The target is a DUF1330 domain-containing protein, or possibly one domain of it: MPKGYWVAHVDVDDMEIYKRYIAANAAPFAEYGARFLVRGGGRQTPEGQARARTVVIEFPSYEAALACYDSPGYQAAKALRDPVSTGDLVIIEGYDG

The starting nanobody, numbered sequentially along the chain, was: EVQLVESGGGLVQPGGSLTLSCAASGFTSSIFVMAWYRQAPGKKRELVAGVTNEGYTIYMDSVKGRFTISRDNAKNSVYLQMNSLRAEDTAVYYCAAIEDEEELILYWGQGTLVTVSS

A model of the two together, with the target as the first chain:
Amino acid sequence: MPKGYWVAHVDVDDMEIYKRYIAANAAPFAEYGARFLVRGGGRQTPEGQARARTVVIEFPSYEAALACYDSPGYQAAKALRDPVSTGDLVIIEGYDG
Amino acid sequence: EVQLVESGGGLVQPGGSLTLSCAASGFTSSIFVMAWYRQAPGKKRELVAGVTNEGYTIYMDSVKGRFTISRDNAKNSVYLQMNSLRAEDTAVYYCAAIEDEEELILYWGQGTLVTVSS
């Protein structure tokens, strides 16, 4: 069964306030089995454009990844980051190769 | 051995107040997040409120303005002050903890019952 993934590129305008979002998302991420694969690490952008911070999160399934996003706990956390960040978030099914 | 022990549950009238407490032991480092969840009969367990070791809090909309979460890092304890209680707050309340920001493993207490009834 394929895993589920969050793939995000984010610009953070106020890291102190964004840390509140990071703290708030821990419980819903833990609840849905999230595991960080990429968390703002070093990167290059050889082609195209990408916002400054890249995050990749793995979930046990695509359904779990979708359910985490729609959960009341995550949506409350998201409300903290919305005023202080701009990003693209894709929730996508993994490839079992 | 990791333990989370809740206390403070009981029977209370609508409009009343209760304070729940949870003491954590057996963790090898400071606890990143402590939280309260609740489960009403026939319902899924749901997050109520959480607080980090730095004091950042979050509340679900259903309890904002009525409940206050706090923690004492020296005692590894978390508290939930519940005011203006309503019948729909009746549930088993569970303490939860995430020790490590990187691993995101939830540890659970055994729960304490809060009944709001006339």
């Amino acid at each position: 069964m394929p895993k589920g993934y969050w793939v995000a590129h984010v610009d953070v305008d106020d890291m102190e306030i964004y840390k509140r979002y990071i703290a708030a998302n821990a419980a819903p991420f833990a609840e849905y089995g999230a595991r960080f694969l990429v968390r703002g690490g070093g990167r290059q952008t050889p082609e195209g454009q990408a916002r400054a911070r890249t995050v990749v999160i793995e979930f046990p399934s695509y359904e779990a990844a979708l359910a985490c996003y729609d959960s009341p706990g995550y949506q409350a956390a998201k409300a903290l980051r919305d005023p202080v960040s701009t990003g693209d978030l894709v929730i996508i099914e993994g490839y079992d190769g | 051995e990791v333990q989370l022990v809740e206390s403070g549950g009981g029977l209370v009238q609508p409009g009343g107040s209760l304070t729940l407490s949870c003491a954590a032991s057996g963790f090898t480092s400071s606890i990143f997040v402590m939280a309260w969840y609740r489960q009403a009969p026939g319902k899924k367990r749901e997050l109520v409120a959480g607080v980090t070791n730095e004091g950042y809090t979050i509340y679900m909309d259903s309890v904002k303005g009525r409940f206050t979460i706090s923690r004492d890092n020296a005692k590894n304890s978390v508290y939930l002050q519940m005011n203006s209680l309503r019948a729909e707050d009746t549930a088993v309340y569970y303490c939860a903890a995430i020790e490590d920001e990187e691993e995101l493993i939830l540890y659970w207490g055994q729960g304490t019952l809060v009944t709001v009834s006339s």

All structures and binding outcomes here are computed predictions, not laboratory measurements.

## Candidate 1: positions 102 and 106

The nanobody's Glu102, salt-bridged to target Arg39, went to Arg, and its Leu106, resting on target Ala30 and Glu31, went to Tyr. Predicted binding was far weaker than for the starting design, with no reliable pose. Repulsion between the arginines or crowding by the tyrosine could have been responsible.

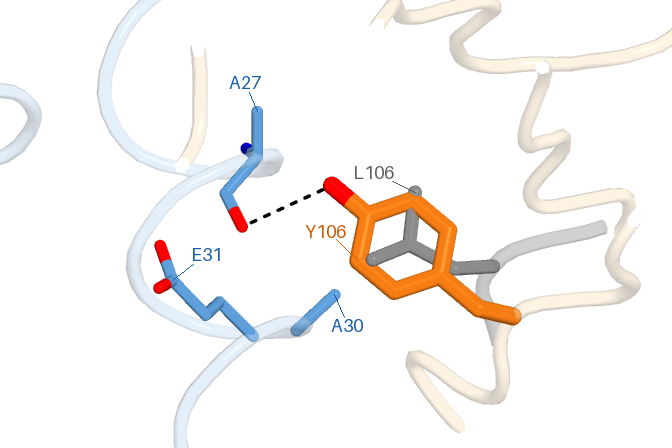
Leu106 to Tyr beside target Ala27, Ala30 and Glu31, with the old side chain gray, the new one orange and target residues blue. The close-ups each come from a single predicted structure, whose polar contacts are dashed; a bond that most other predictions lack is treated as absent in the text.

## Candidate 2: positions 101 and 102

Glu101 to Phe and Glu102 to Val replaced two CDR3 loop residues that formed salt bridges with target Arg39. The candidate came out far behind in the prediction and could not be placed confidently. Removing both charges at once may have been too costly.

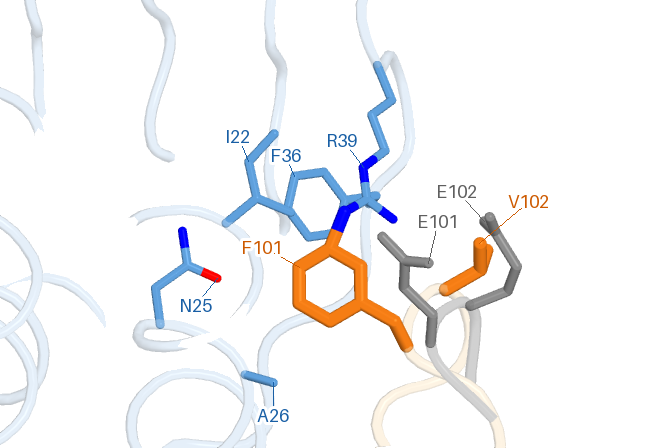
Glu101 to Phe and Glu102 to Val near target Phe36 and Arg39.

## Candidate 3: positions 58 and 104

Ile58, which lay against target Ala76 and Ala77, was mutated to Trp, and Leu104, nestled among target Ala26, Ala30 and Phe36, to Asp. The pair underperformed badly in silico, leaving the pose uncertain. Burying a charge among nonpolar residues is expensive, though tryptophan's bulk may also have hurt.

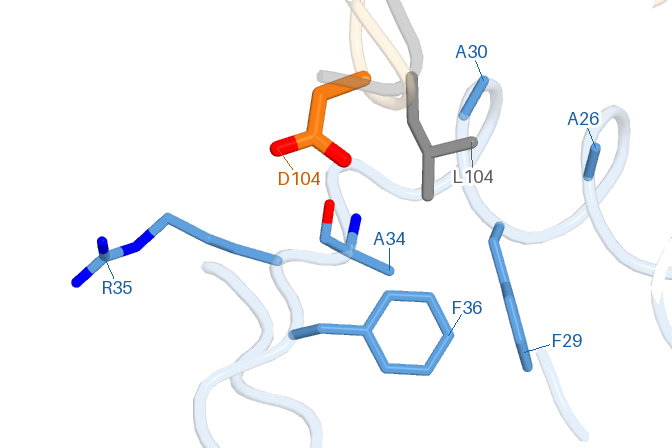
Leu104 to Asp, overlaid on the starting pose, with target Ala26, Ala30 and Phe36.

## Candidate 4: positions 102 and 104

Glu102 to Lys reversed a charge paired with target Arg39, while Leu104 to Val shortened the side chain touching target Ala26, Ala30 and Phe36. By the score, this was far inferior. No dependable pose emerged, perhaps because lysine was repelled and valine fell short of the hydrophobic patch.

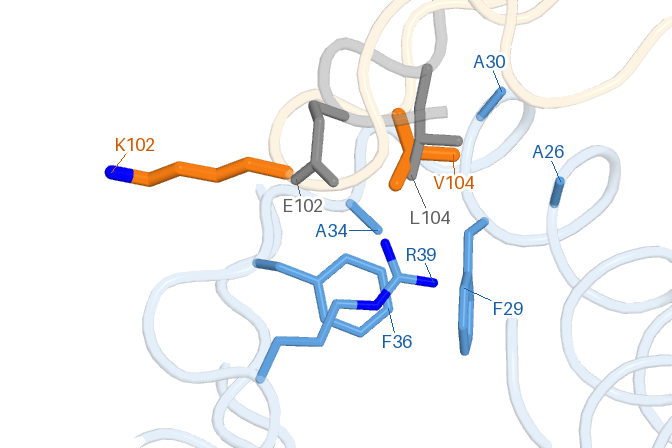
Leu104 to Val and Glu102 to Lys with target Ala30, Phe36 and Arg39.

## Candidate 5: positions 98 and 101

Ile98 to Val trimmed a residue touching target Ala26 and Ala30, and Glu101 to Gly removed a partner of target Arg39. Predicted binding was much weaker, and the pose was unresolved. Thinner packing and a floppier loop are plausible causes.

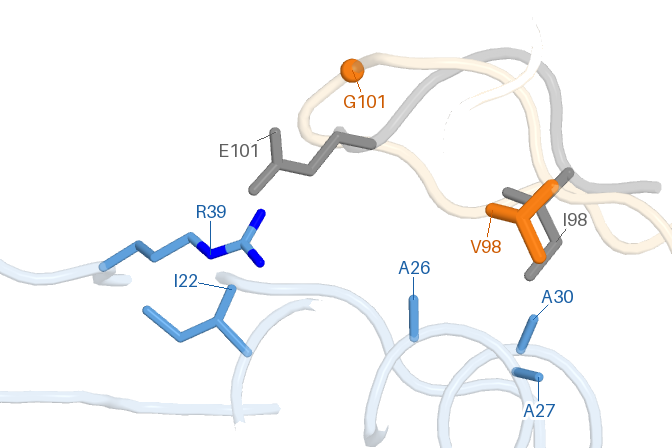
Ile98 to Val and Glu101 to Gly near target Ala26, Ala30 and Arg39.

## Candidate 6: positions 102 and 104

Glu102 to Asp shortened the acid bridging to target Arg39, and Leu104 to Lys altered the contact with target Ala26, Ala30 and Phe36. This candidate fell far behind in the prediction, without a credible pose. Since Asp kept the negative charge, lysine on a nonpolar surface seems the likelier cause.

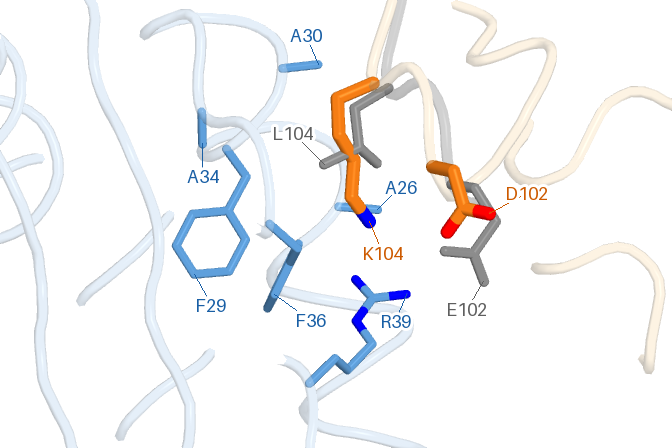
Leu104 to Lys and Glu102 to Asp beside target Ala26, Phe36 and Arg39.

## Candidate 7: positions 102 and 106

Glu102, paired with target Arg39, went to Val, and Leu106, lying on target Ala30 and Glu31, went to Glu. The result underperformed heavily in silico. Its placement was uncertain, but the new acid may have been repelled by target Glu31.

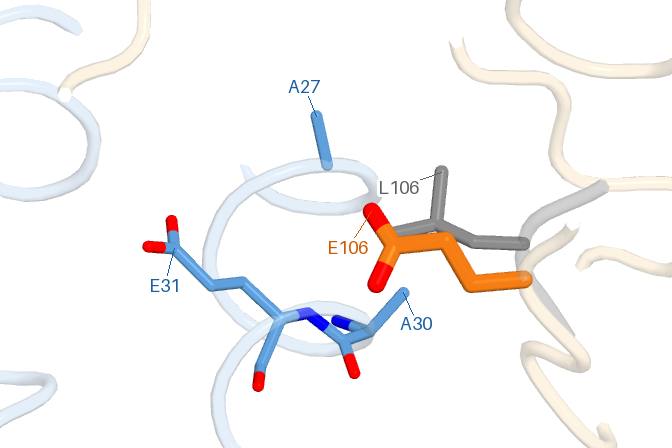
Leu106 to Glu with target Ala27, Ala30 and Glu31.

## Candidate 8: positions 103 and 106

Glu103 to Arg changed a residue with no stable target contact, and Leu106 to Met changed the one on target Ala30 and Glu31. The candidate came out ahead in the prediction and became the current lead.

Arg103 only grazed target Ala34. Met106 lay against target Ala27 and Ala30, and the nanobody's Leu104 gained contact with target Phe29. Flexible, unbranched methionine may have let the loop settle against the helix, although neither mutation was tested alone.

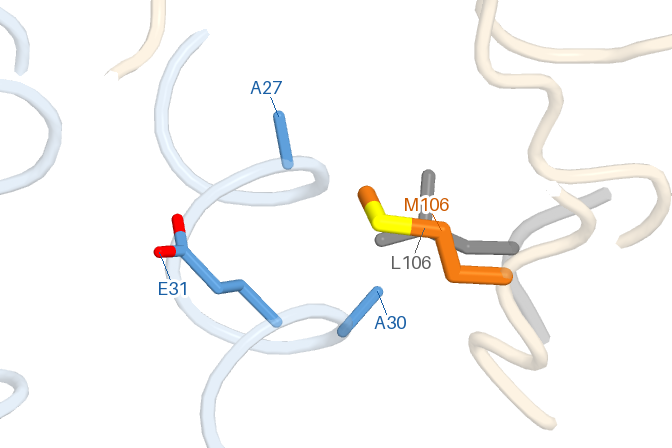
Leu106 to Met with target Ala27, Ala30 and Glu31.

## Candidate 9: positions 104 and 106

Leu104, now touching target Ala26, Phe29, Ala30 and Phe36, was mutated to Val, and Met106, on target Ala27 and Ala30, to Asn. Predicted binding was far weaker than for the current lead, with no trustworthy pose. Both replacements probably offered too little hydrophobic surface.

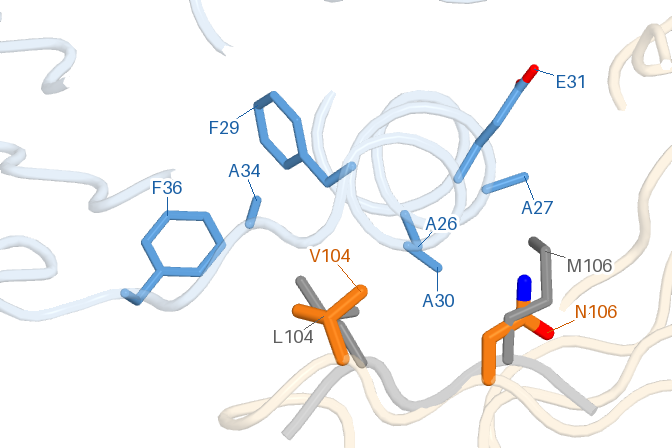
Leu104 to Val and Met106 to Asn among target Ala27, Phe29, Ala30 and Phe36.

## Candidate 10: positions 32 and 106

Phe32 to Tyr added a hydroxyl to the ring on target Ala26, and Met106 to Tyr replaced the chain on target Ala27 and Ala30. The combination was far inferior by the score and lacked a clear pose. A rigid ring at 106 may fit poorly against the helix, as candidate 1 also suggested.

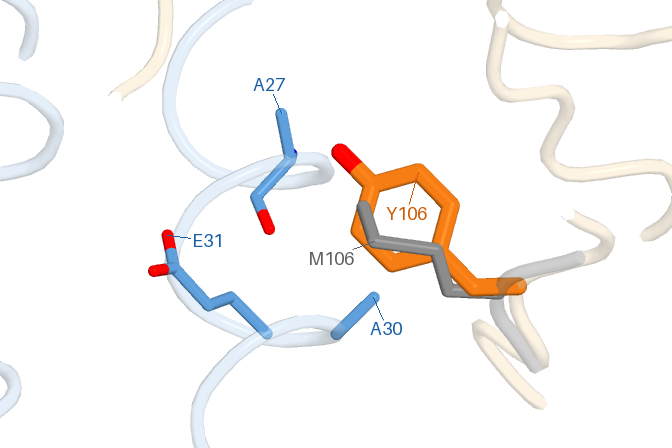
Met106 to Tyr near target Ala27, Ala30 and Glu31.

## Candidate 11: positions 32 and 101

Phe32 to Tyr, at the contact with target Ala26, was combined with Glu101 to Tyr. Glu101 had held target Arg39 through a salt bridge and a backbone hydrogen bond. This candidate outperformed the current lead in silico, and both mutations were carried forward.

Tyr32 stayed on target Ala26. Tyr101 spread across target Ile22, Asn25, Ala26, Phe36 and Arg39 and hydrogen-bonded to that asparagine, while the nanobody's Ile58 lost target Ala24. The broader contact may have outweighed the lost salt bridge, though Tyr32 could have contributed.

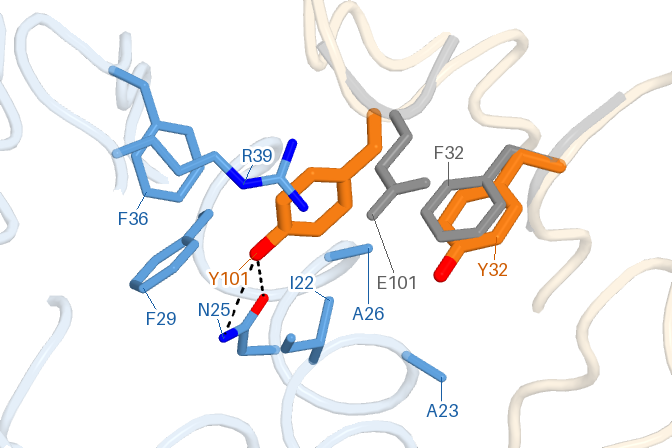
Glu101 to Tyr and Phe32 to Tyr with target Ile22, Asn25, Ala26 and Arg39.

## Candidate 12: positions 102 and 104

Glu102, still bridged to target Arg39, went to Arg, and Leu104, on the patch around target Phe29 and Phe36, went to Ile. The prediction put this candidate far behind, with no settled pose. Charge repulsion and isoleucine's branching near the backbone are both possible reasons.

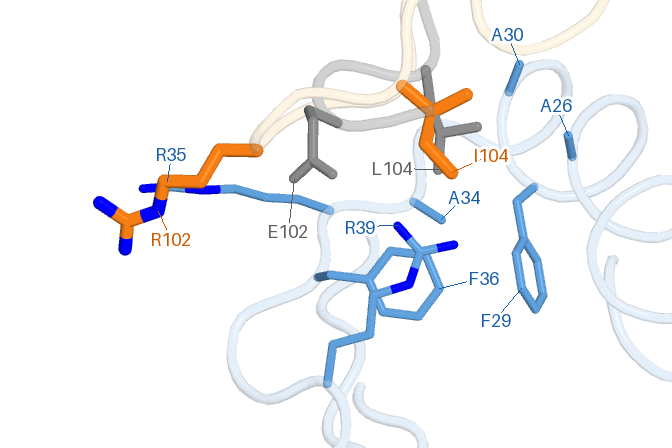
Leu104 to Ile and Glu102 to Arg near target Phe29, Phe36 and Arg39.

## Candidate 13: positions 52 and 102

Thr52 to Ser trimmed a residue touching target Ala23, and Glu102 to Gly removed a side chain bridged to target Arg39. Predicted binding was stronger, making this the current lead.

Ser52 only brushed target Ala23, but Gly102 formed a backbone-to-backbone hydrogen bond with target Phe36. The nanobody's Tyr32, Val33 and Ile58 gained target Ala23, Ala26 and Ala24, respectively. Tyr101 lost its packing against target Ile22 and Ala26 and its hydrogen bond to target Asn25. Glycine's freedom may have allowed the backbones to pair, though its effect cannot be separated from serine's.

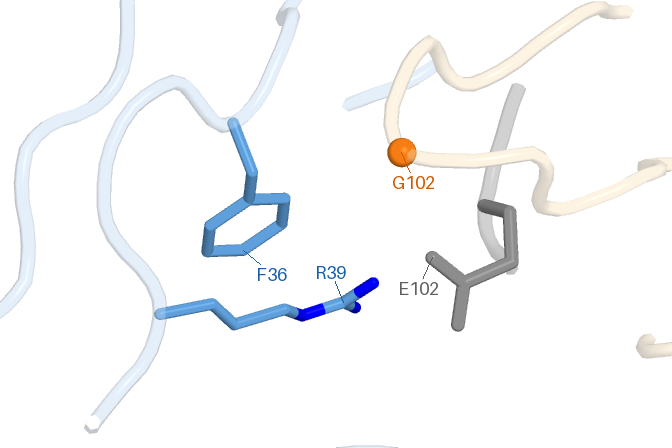
Glu102 to Gly beside target Phe36 and Arg39.

## Candidate 14: positions 52 and 104

Ser52, lightly touching target Ala23, was mutated to Leu, and Leu104 to Lys. Leu104 had covered the hydrophobic patch and shared a backbone hydrogen bond with target Ala34. The candidate underperformed severely in silico and had no convincing pose. A buried charge at 104 or crowding at 52 could explain it.

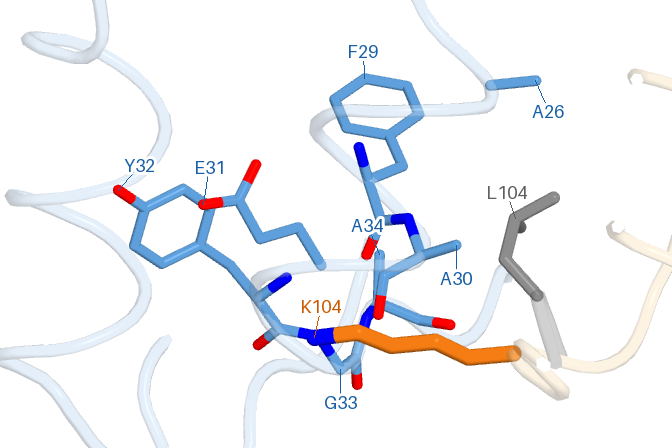
Leu104 to Lys, overlaid on the earlier pose, with target Phe29, Ala30 and Ala34.

## Candidate 15: positions 32 and 104

Tyr32 to Asn removed the ring on target Ala23 and Ala26, and Leu104 to Ile reshaped the residue contacting target Ala26, Phe29, Ala30, Ala34 and Phe36. By the score, the result was inferior.

Asn32 made no lasting contact, and Ile104 kept only target Phe29, Ala30 and Phe36. The backbone bond from Gly102 also vanished, as did the contacts of Arg103 with target Arg35 and Met106 with target Ala27, suggesting that CDR3 had shifted.

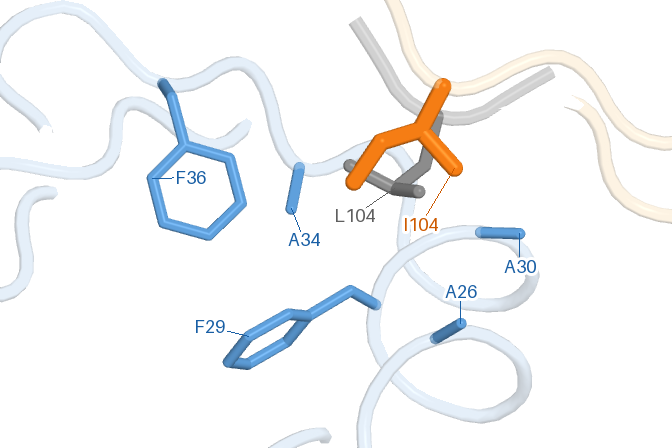
Leu104 to Ile among target Ala26, Phe29, Ala30 and Phe36.

## Candidate 16: positions 101 and 106

Tyr101, by now without a stable target contact, went back to Glu, and Met106, on target Ala27, Ala30 and Glu31, went to Asn. Predicted binding was weaker.

Glu101 found no steady partner, and Asn106 touched only target Ala30. Ile98 lost target Ala26, and Leu104 lost its backbone bond to target Ala34. The short, polar asparagine probably supported the loop less well.

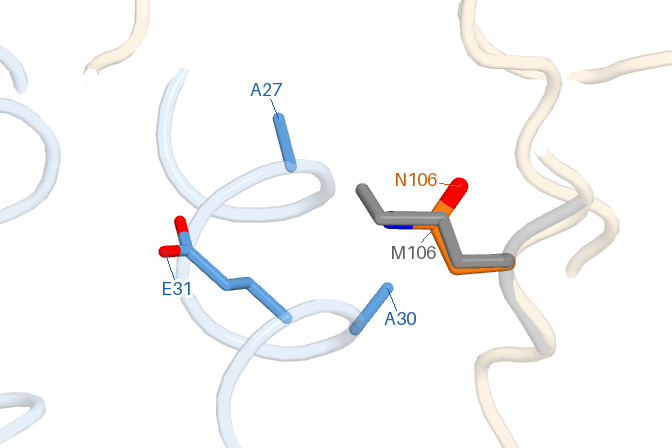
Met106 to Asn with target Ala27, Ala30 and Glu31.

## Candidate 17: positions 52 and 100

Ser52 to Leu enlarged the residue grazing target Ala23, and Asp100 to Trp replaced the acid now salt-bridged to target Arg39. The pair came out far behind in the prediction, with no reliable placement. The lost charge pairing or added bulk at either site may have been responsible.

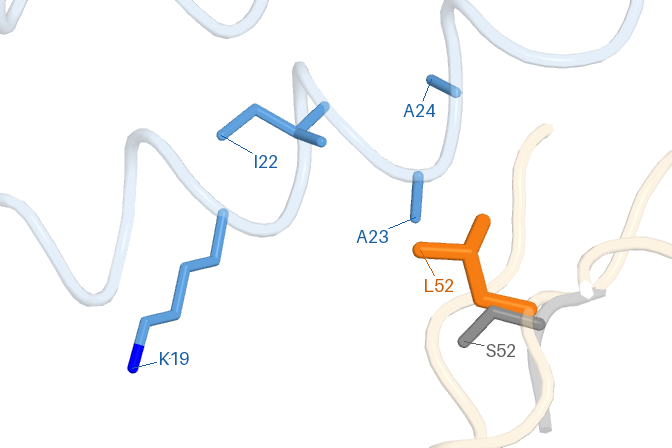
Ser52 to Leu, overlaid on the earlier pose, near target Ile22, Ala23 and Ala24.

## Candidate 18: positions 102 and 104

Gly102, backbone-bonded to target Phe36, was mutated to Gln, and Leu104, on the patch around target Phe29, to Trp. This candidate underperformed in silico.

Gln102 only skimmed target Phe36 and Arg39, while Trp104 covered the patch and extended over target Ala34 and Arg35. Leu47 gained target Ala27 and Tyr101 gained target Arg39, but Asp100 lost its salt bridge, Met60 lost target Ala76 and Met106 lost target Glu31. Wider packing apparently did not make up for these losses and the missing backbone bonds.

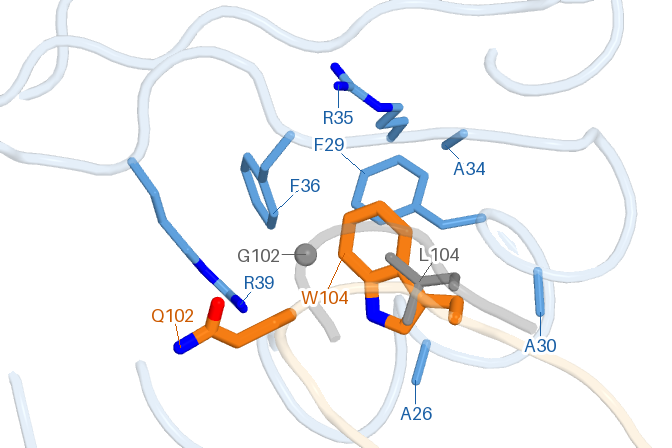
Leu104 to Trp and Gly102 to Gln with target Phe29, Arg35, Phe36 and Arg39.

## Candidate 19: positions 58 and 106

Ile58, against target Ala24, Ala76 and Leu80, went to Phe, and Met106, against target Ala27, Ala30 and Glu31, went to Asp. Predicted binding was far weaker.

Phe58 touched only target Ala23 and Ala24, and Asp106 only target Ala30. Leu47 gained target Ala27 and Tyr101 gained target Arg39, but Tyr37 lost its hydrogen bond to target Glu31, Tyr56 lost target Ala23 and Asp100 lost its salt bridge. The acid may have repelled target Glu31, and the ring may have fitted poorly between the helices.

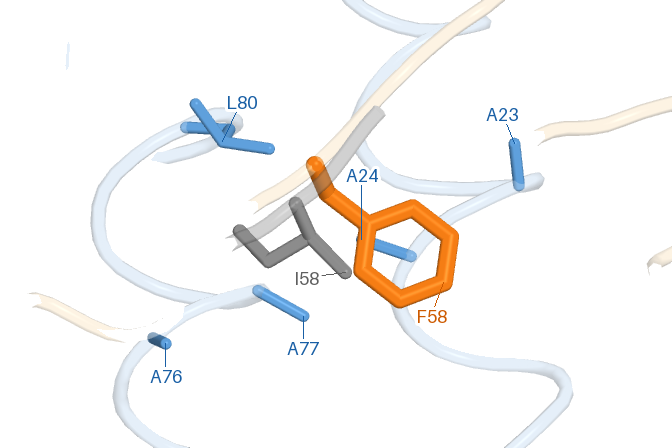
Ile58 to Phe with target Ala23, Ala24, Ala76 and Leu80.

## What the predictions favor

Candidate 13 was the best overall, far ahead of the start in the prediction. It carried Phe32 to Tyr, Thr52 to Ser, Glu101 to Tyr, Glu102 to Gly, Glu103 to Arg and Leu106 to Met.

Its sequence was: EVQLVESGGGLVQPGGSLTLSCAASGFTSSIYVMAWYRQAPGKKRELVAGVSNEGYTIYMDSVKGRFTISRDNAKNSVYLQMNSLRAEDTAVYYCAAIEDYGRLIMYWGQGTLVTVSS

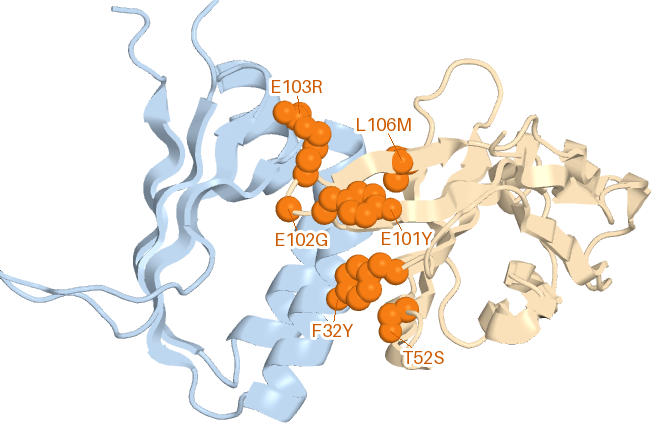
The final complex, with the target pale blue, the nanobody pale orange and mutated side chains as orange spheres.

Mutations always came in pairs, so individual preferences are inferences. The predictions favor well-fitted nonpolar side chains over the target's alanine-rich helices. Leu104 sat centrally on target Ala26, Phe29, Ala30 and Phe36, supported by Ile98 and flexible Met106. Aromatic Tyr32 and Tyr56 covered the area around target Ala23, while Ile58 and Met60 reached the helix bearing target Ala76.

For polar contacts, they favor an acid near target Arg39, here Asp100, a hydrogen bond from Tyr37 to target Glu31, and backbone pairing of Gly102 and Leu104 with target Phe36 and Ala34. On the nanobody, they argue against replacing Leu104, putting a positive charge at 102, adding bulk at 52 or 58, or placing an acidic, short polar or aromatic residue at 106.